Researcher: The target is a beta-lactamase from Campylobacter.

Target sequence: MKKILFLVFVFLFLNGCGSLQKTLSFGYLKNDKDIAYEHLLSKCNQKDAISCNNLGVNYTKDEDFKQAKHFYEVACDLKLATACSNLGQIYEKGLDGKSPDFKRAMNLYSYACQNNDGVGCYNESIALYGFSKYYDQEYNLKKSMLLLKKSCKLEYKQACLLLEQLKN

Starting minibinder sequence: SEETRQAIKKIILELIDQAEEAIKKGDKEKLRELVEIIKEIIKIVKNDEELTLMALLLLNMVEDYANNTQNG

Computed backbone of the complex, before any changes:
Amino acid sequence: MKKILFLVFVFLFLNGCGSLQKTLSFGYLKNDKDIAYEHLLSKCNQKDAISCNNLGVNYTKDEDFKQAKHFYEVACDLKLATACSNLGQIYEKGLDGKSPDFKRAMNLYSYACQNNDGVGCYNESIALYGFSKYYDQEYNLKKSMLLLKKSCKLEYKQACLLLEQLKN
Amino acid sequence: SEETRQAIKKIILELIDQAEEAIKKGDKEKLRELVEIIKEIIKIVKNDEELTLMALLLLNMVEDYANNTQNG
Repeated sequence: MKKILFLVFVFLFLNGCGSLQKTLSFGYLKNDKDIAYEHLLSKCNQKDAISCNNLGVNYTKDEDFKQAKHFYEVACDLKLATACSNLGQIYEKGLDGKSPDFKRAMNLYSYACQNNDGVGCYNESIALYGFSKYYDQEYNLKKSMLLLKKSCKLEYKQACLLLEQLKN
Repeated sequence: SEETRQAIKKIILELIDQAEEAIKKGDKEKLRELVEIIKEIIKIVKNDEELTLMALLLLNMVEDYANNTQNG
């Protein structure tokens, strides 16, 4: 009996579970790391802004920030707001090997936020307060609060958590 | 007191300048020191909404740079 139950378990595992995994495996959940750069590049060359952005994300994970910057630029030029936010982070942190460019980062975050990217609104709220020296701090603080509220309304969890800390 | 509140506000504003300088220089040791100072300020000002917002915005700006395993 124990050997029969083991063989039945192995048989179900090999035939049922494995086949079900292949059938239910989607590139978005299980195969994100298995998506070939060549596939994303082909779709990006066809003006698929999301694929360009996803290629930029893959280069970011590989710490190839110059290539990441390039594909975020392509996706942002195609008007994908989240790609503009990602490009802004490259400039803010100088990840392309250049000095940080807070002004360009702020402009990219502002564009992304105006196009309802919650990450863009959050990053703009932080960058405006921390790096903008051309307005008084009371103005920057008030605008950062408005941007933070918008970011939370757009369901960016980090913004909502920050606002919760203020209430307590 | 209002005097204490204004003194803390002035300290937070000075820390913004130190944080920006440390970010530009890539001085992660200074950034980690600033994170700890800001965290202590948050404990002190937790009942003042304006000062808490100022300190939290600064903390979120600096903490990513202080603990980033990448270039910055």

Modeller: None of these binders has been made or assayed, so structures and outcomes alike are computed.

Researcher: What does L57T, in the binder's third helix, do to the starting design?

Modeller: It is predicted to destabilize the complex severely. The leucine rests against target Y129, and with threonine there the binder has no reliable placement. Threonine is shorter, more polar and less suited to a helix, any of which could matter. The starting design remains the current lead.

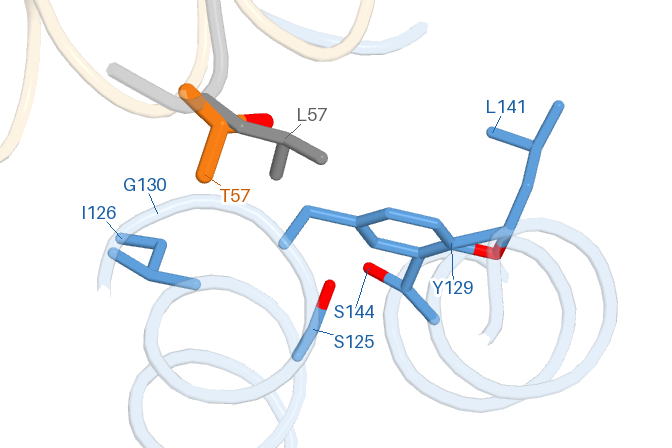
L57T near target I126, Y129 and L141, with the old side chain gray, the new one orange and target residues blue. The close-ups each come from a single predicted structure, whose polar contacts are dashed; the text counts only contacts that most of the models share.

Researcher: And L56I, one position earlier?

Modeller: This swap is also predicted to destabilize the complex greatly. Binder L56 fits against target L162, Q165 and L166, whereas the isoleucine candidate cannot be positioned with confidence. Both side chains are hydrophobic and equal in size, so the likely problem is shape: isoleucine branches right beside the backbone.

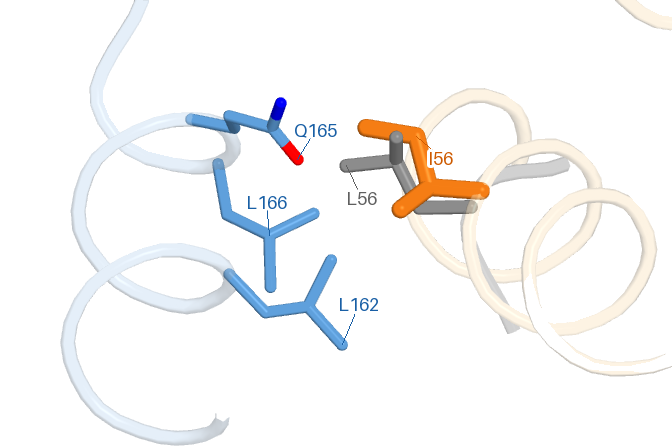
L56I beside target L162, Q165 and L166.

Researcher: What about Q70W, in the loop after helix 3?

Modeller: Q70W is predicted to stabilize the complex strongly and gives the new current lead. Glutamine only grazes target E63, F65 and L95, while tryptophan settles against T60, Y72, N86, Q89 and I90. Its broad ring probably buries surface that glutamine leaves exposed. Binder N71 also picks up target Q89 and Y122, and binder E49 reaches target L166, although helix 1 loses packing with target F102 and G130.

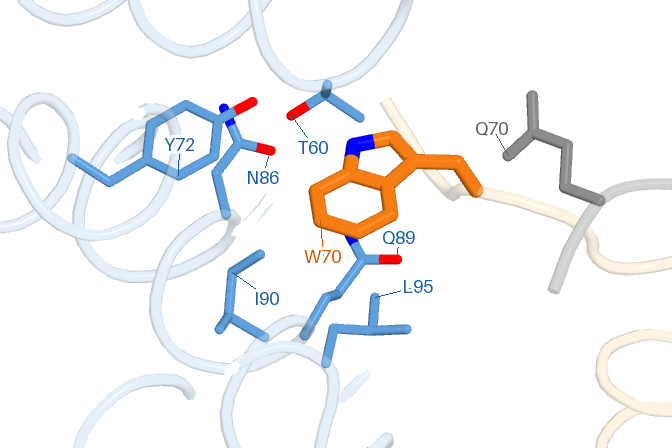
Q70W among target T60, Y72, N86, Q89 and I90, with the old binder laid onto the new pose.

Researcher: With W70 in place, how does L13P/I16T/E49Q/L53K fare?

Modeller: Together they are predicted to destabilize the complex sharply. Binder K53 still lies against target L141, M145 and L166, but brings a charge to that hydrophobic patch, and Q49 lets go of target L166. In helix 1, T16 meets target G130 instead of Y129, and P13, hardly in contact, may distort the backbone. No single swap can be assigned the loss.

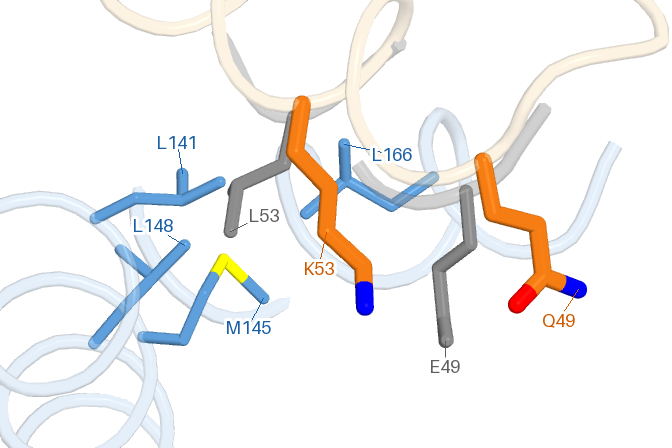
L53K and E49Q with target L141, M145, L148 and L166.

Researcher: What happens with W70F?

Modeller: Predicted stability is essentially unchanged, and the current lead keeps tryptophan. Phenylalanine covers the same target residues and adds L95, while binder E49 slips off target L166. This suggests that the site rewards an aromatic ring without requiring tryptophan in particular.

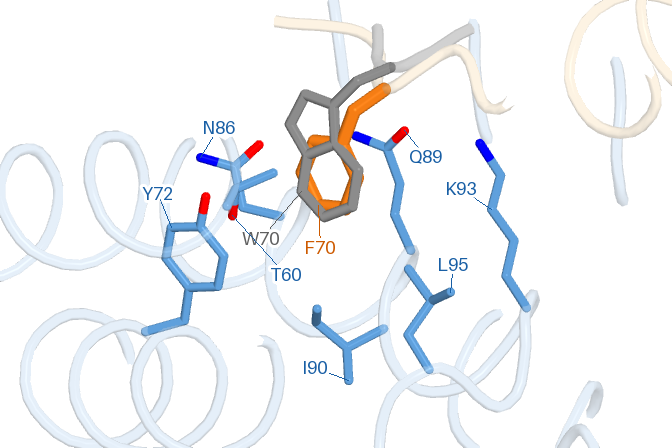
W70F surrounded by target T60, Y72, N86, Q89, I90 and L95.

Researcher: How about L13K/T69Q/W70G/N71F?

Modeller: That candidate is predicted to destabilize the complex. Glycine gives up the ring's packing and merely brushes target L95. Binder T69 and N71 hydrogen-bond to target K93, Q89 and N123 in the current lead, but their replacements hold no lasting contact. Binder K13 gains target Q137 and binder D64 forms a salt bridge with target K93, apparently too little to offset the loosened loop.

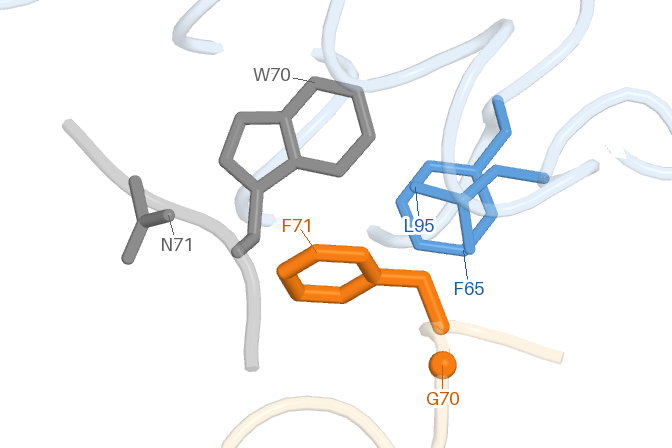
W70G and N71F near target F65 and L95, with the old binder laid onto the new pose.

Researcher: And N71Y alone?

Modeller: It too is predicted to destabilize the complex. Tyrosine preserves the backbone hydrogen bond to target Q89 and the packing against Y122, but loses asparagine's hydrogen bond to target N123. A small polar side chain seems to suit this spot better than a ring.

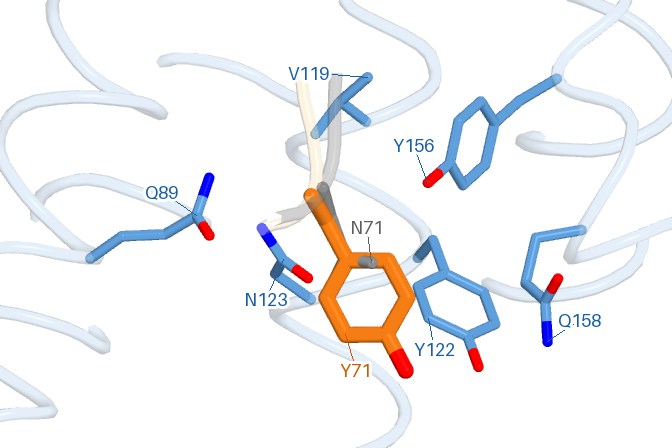
N71Y beside target Q89, Y122 and N123.

Researcher: What does D17G/L53I/M54V/L56R do?

Modeller: It is predicted to destabilize the complex heavily, leaving no trustworthy arrangement to inspect. Glycine removes the acid that pairs with target K133. The other swaps put branching beside the backbone, or a charge, where helix 3 meets target Y129, L141, M145, L162 and L166. Each is a plausible liability, but their effects cannot be separated.

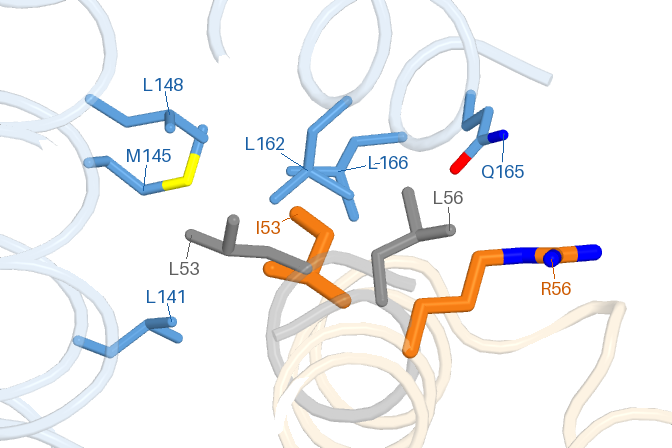
L53I and L56R facing target L141, M145, L162, Q165 and L166.

Researcher: What is the result of I16R, in helix 1?

Modeller: Arginine is predicted to stabilize the complex substantially, so it joins W70 in the current lead. Isoleucine simply leans on target Y129. Arginine keeps that contact, extends to G130, and hydrogen-bonds to target S132 and the backbone of Y129. Its long stem can pack while its tip donates hydrogen bonds, which probably explains the gain. Binder L13 also comes against target Y139.

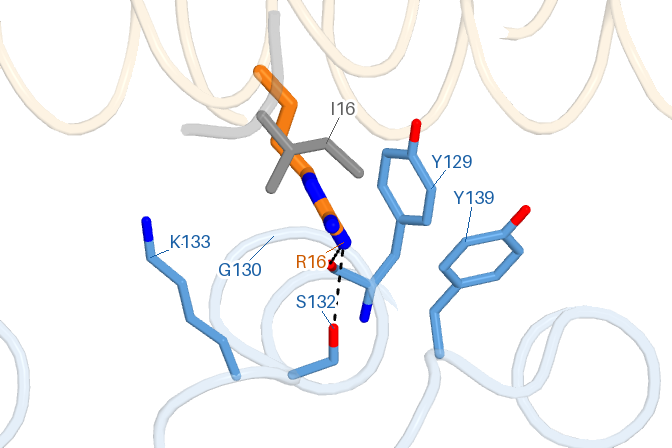
I16R with target Y129, G130, S132 and Y139.

Researcher: And D64S, in helix 3?

Modeller: The swap is predicted to leave the complex about as stable as before, and it is not carried forward. Aspartate only skims target Y122 in the current lead. Serine hydrogen-bonds to target K93, while binder E20 loses packing with target K133. A new hydrogen bond need not pay, since both partners could otherwise bond to water.

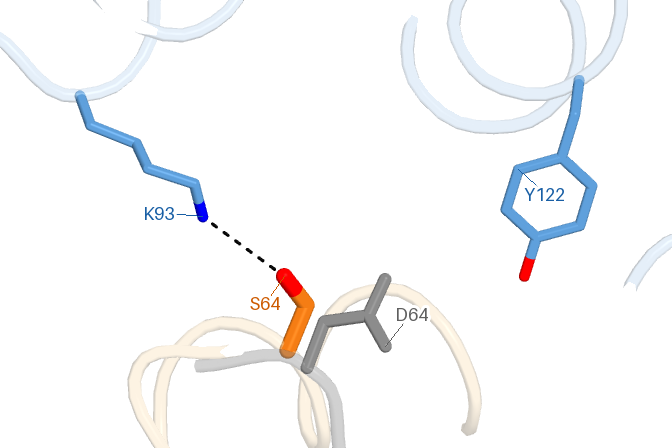
D64S near target K93 and Y122.

Researcher: How does L13W/R16I/E20N/L57Y compare?

Modeller: This set is predicted to destabilize the complex markedly, and its binding geometry is uncertain. It removes the arginine that bonds to target Y129 and S132, and the glutamate that pairs with target K133. It also puts bulky rings where leucines meet target Y139, I126 and Y129. Undoing I16R probably contributes, given that swap's effect alone.

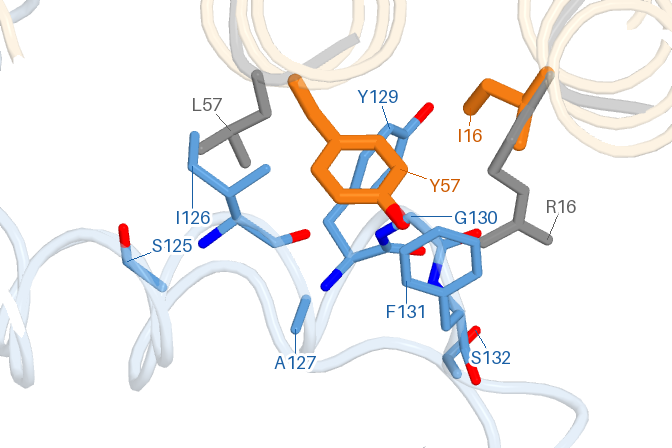
L57Y and R16I near target I126, Y129 and S132, with the variant laid onto the earlier design's pose.

Researcher: What about R16P?

Modeller: Proline is predicted to destabilize the complex severely. Arginine's packing and hydrogen bonds give way to a faint touch on target G130. Proline also lacks the backbone hydrogen a helix needs, so it may disturb helix 1. Contacts shift elsewhere too: binder L13 leaves target Y139, and binder W70 loses a hydrogen bond to target N86.

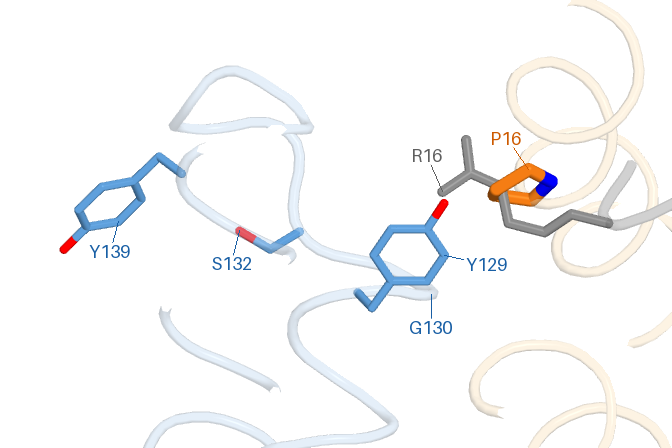
R16P beside target Y129, G130, S132 and Y139.

Researcher: And M54E/Y65M/T69Q/W70S?

Modeller: These swaps are predicted to destabilize the complex greatly. Serine retains none of tryptophan's contacts, and binder M65 cannot make tyrosine's hydrogen bond to target E92. Binder E54 bonds to target Y129 but places a charge against L141, while position 69 stays marginal. Losing the ring at 70 is a likely cause, though this candidate does not isolate it.

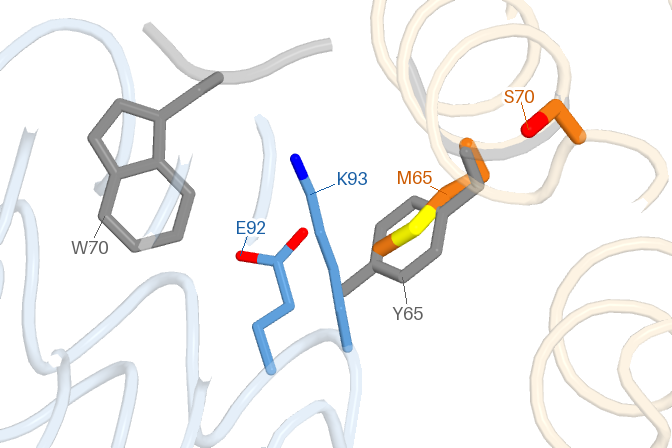
W70S and Y65M with target E92 and K93, the old binder laid onto the new pose.

Researcher: What does M61Y do in helix 3?

Modeller: It is predicted to destabilize the complex strongly. Like methionine, tyrosine lies against target I126, G130 and F131, and it even adds a hydrogen bond to the G130 backbone, so the local contacts don't explain the result. Perhaps the rigid ring shifts the fit: binder Y65 loses target F131, and binder W70 loses its bond to target N86.

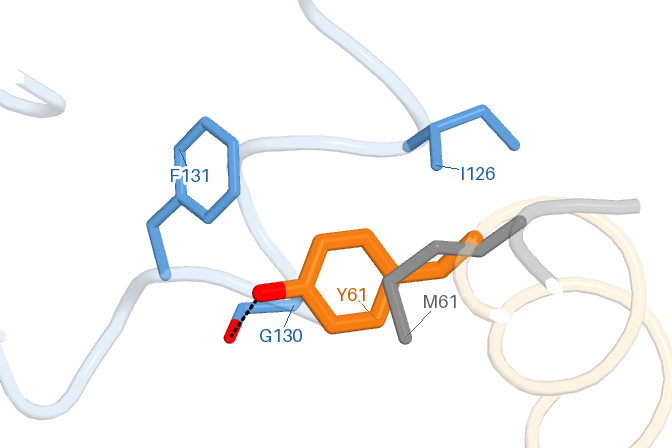
M61Y against target I126, G130 and F131.

Researcher: How does E49V/L56V/L57Q/W70Q turn out?

Modeller: The combination is predicted to destabilize the complex drastically, with no dependable placement of the binder. It shortens side chains that reach target L162, Q165 and L166, puts a polar group where leucine meets target I126 and Y129, and removes the loop's aromatic ring. The loss agrees with the sensitivity of binder positions 56, 57 and 70 to single swaps.

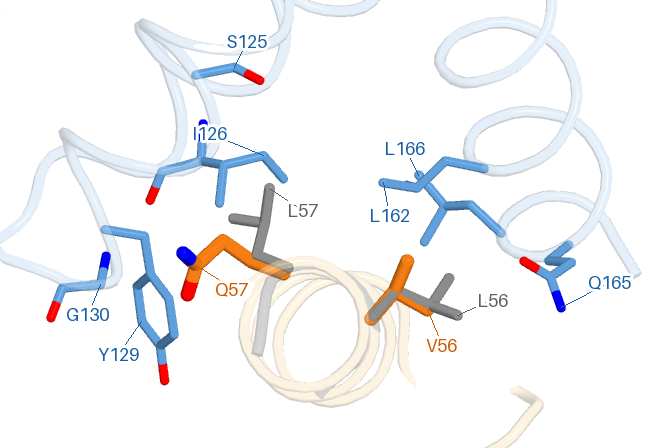
L57Q and L56V near target I126, Y129, L162 and L166, with the variant laid onto the earlier design's pose.

Researcher: What about L13N/E20V/T52K/Y65H?

Modeller: This candidate is predicted to stabilize the complex and becomes the current lead. Binder N13 replaces packing against target Y139 with hydrogen bonds to Y129 and Y139. V20 trades the salt bridge to target K133 for contact with the aromatic F102, F131 and Y134, a sensible setting for a nonpolar side chain. Binder K52 adds a bond to the backbone of target Q165, and H65 keeps the bond to target E92. Binder I23 and K24 also regain target F102, though R16 loses its bond to the target backbone. Credit belongs to the set as a whole.

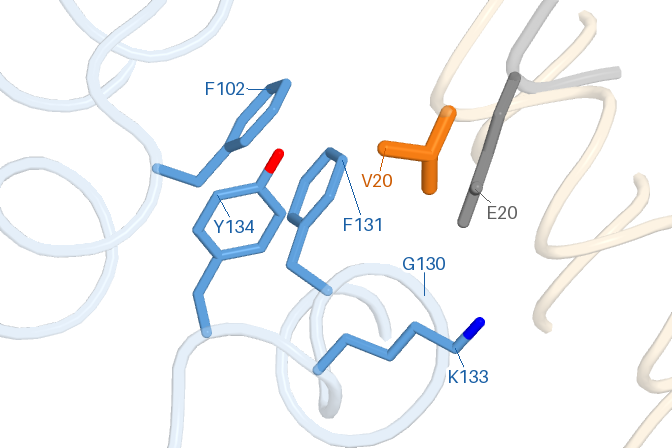
E20V among target F102, F131, K133 and Y134.

Researcher: And I12K/I23N/E49R/L53V?

Modeller: It is predicted to destabilize the complex by a wide margin. Binder N23 largely loses isoleucine's hold on target F102 and F131, R49 leaves target L166, and V53 meets the same patch as leucine with less bulk. Binder K12 moves onto target Y129, while R16 stops packing there and N13 loses its hydrogen bonds. The lysine may crowd its neighbours, but the causes are entangled.

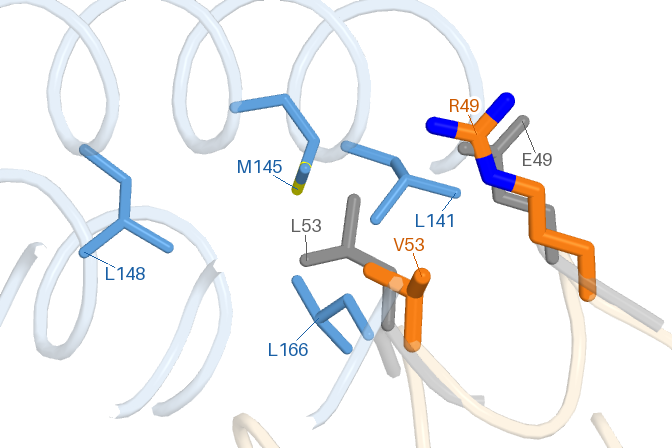
L53V and E49R facing target L141, M145, L148 and L166.

Researcher: Which design ranks highest overall?

Modeller: The one carrying L13N/I16R/E20V/T52K/Y65H/Q70W. Relative to the start, these swaps are predicted to stabilize the complex greatly, and the interface is modelled with confidence.

Its sequence is: SEETRQAIKKIINELRDQAVEAIKKGDKEKLRELVEIIKEIIKIVKNDEELKLMALLLLNMVEDHANNTWNG

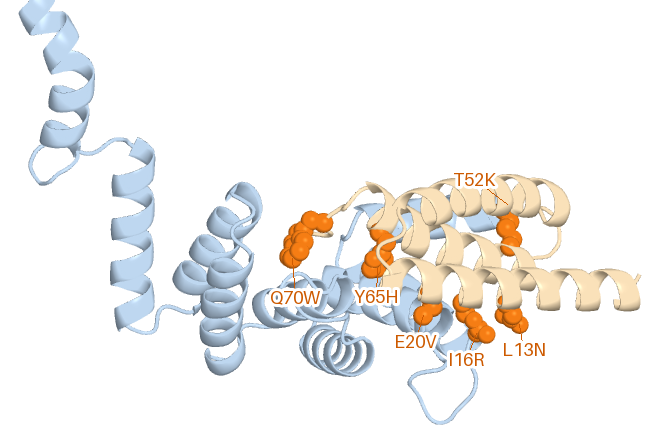
The whole final complex, with the target pale blue, the binder pale orange and side chains that differ from the start as orange spheres.

Researcher: So what does this target want from a binder?

Modeller: The predictions most clearly favor an aromatic ring at binder position 70, either tryptophan or phenylalanine, against target Y72, I90 and their neighbours, and arginine at 16, packing and hydrogen-bonding around target Y129 to S132. Beside the ring, they prefer asparagine at 71, which reaches target N123.

Along helix 3 they favor hydrophobic side chains of particular shapes: leucine at 56 against target L162 and L166, leucine at 57 against Y129, and methionine at 61 against I126 and F131. Support for binder L53, M54 and I23 comes only from combined swaps, as does that for N13, V20, K52 and H65. Position 64 accepts either aspartate or serine.

The predictions argue against proline in helix 1, charged or beta-branched replacements on the hydrophobic face of helix 3, and tyrosine at 61 or 71. They favor a close fit, and an extra hydrogen bond alone does not assure a gain.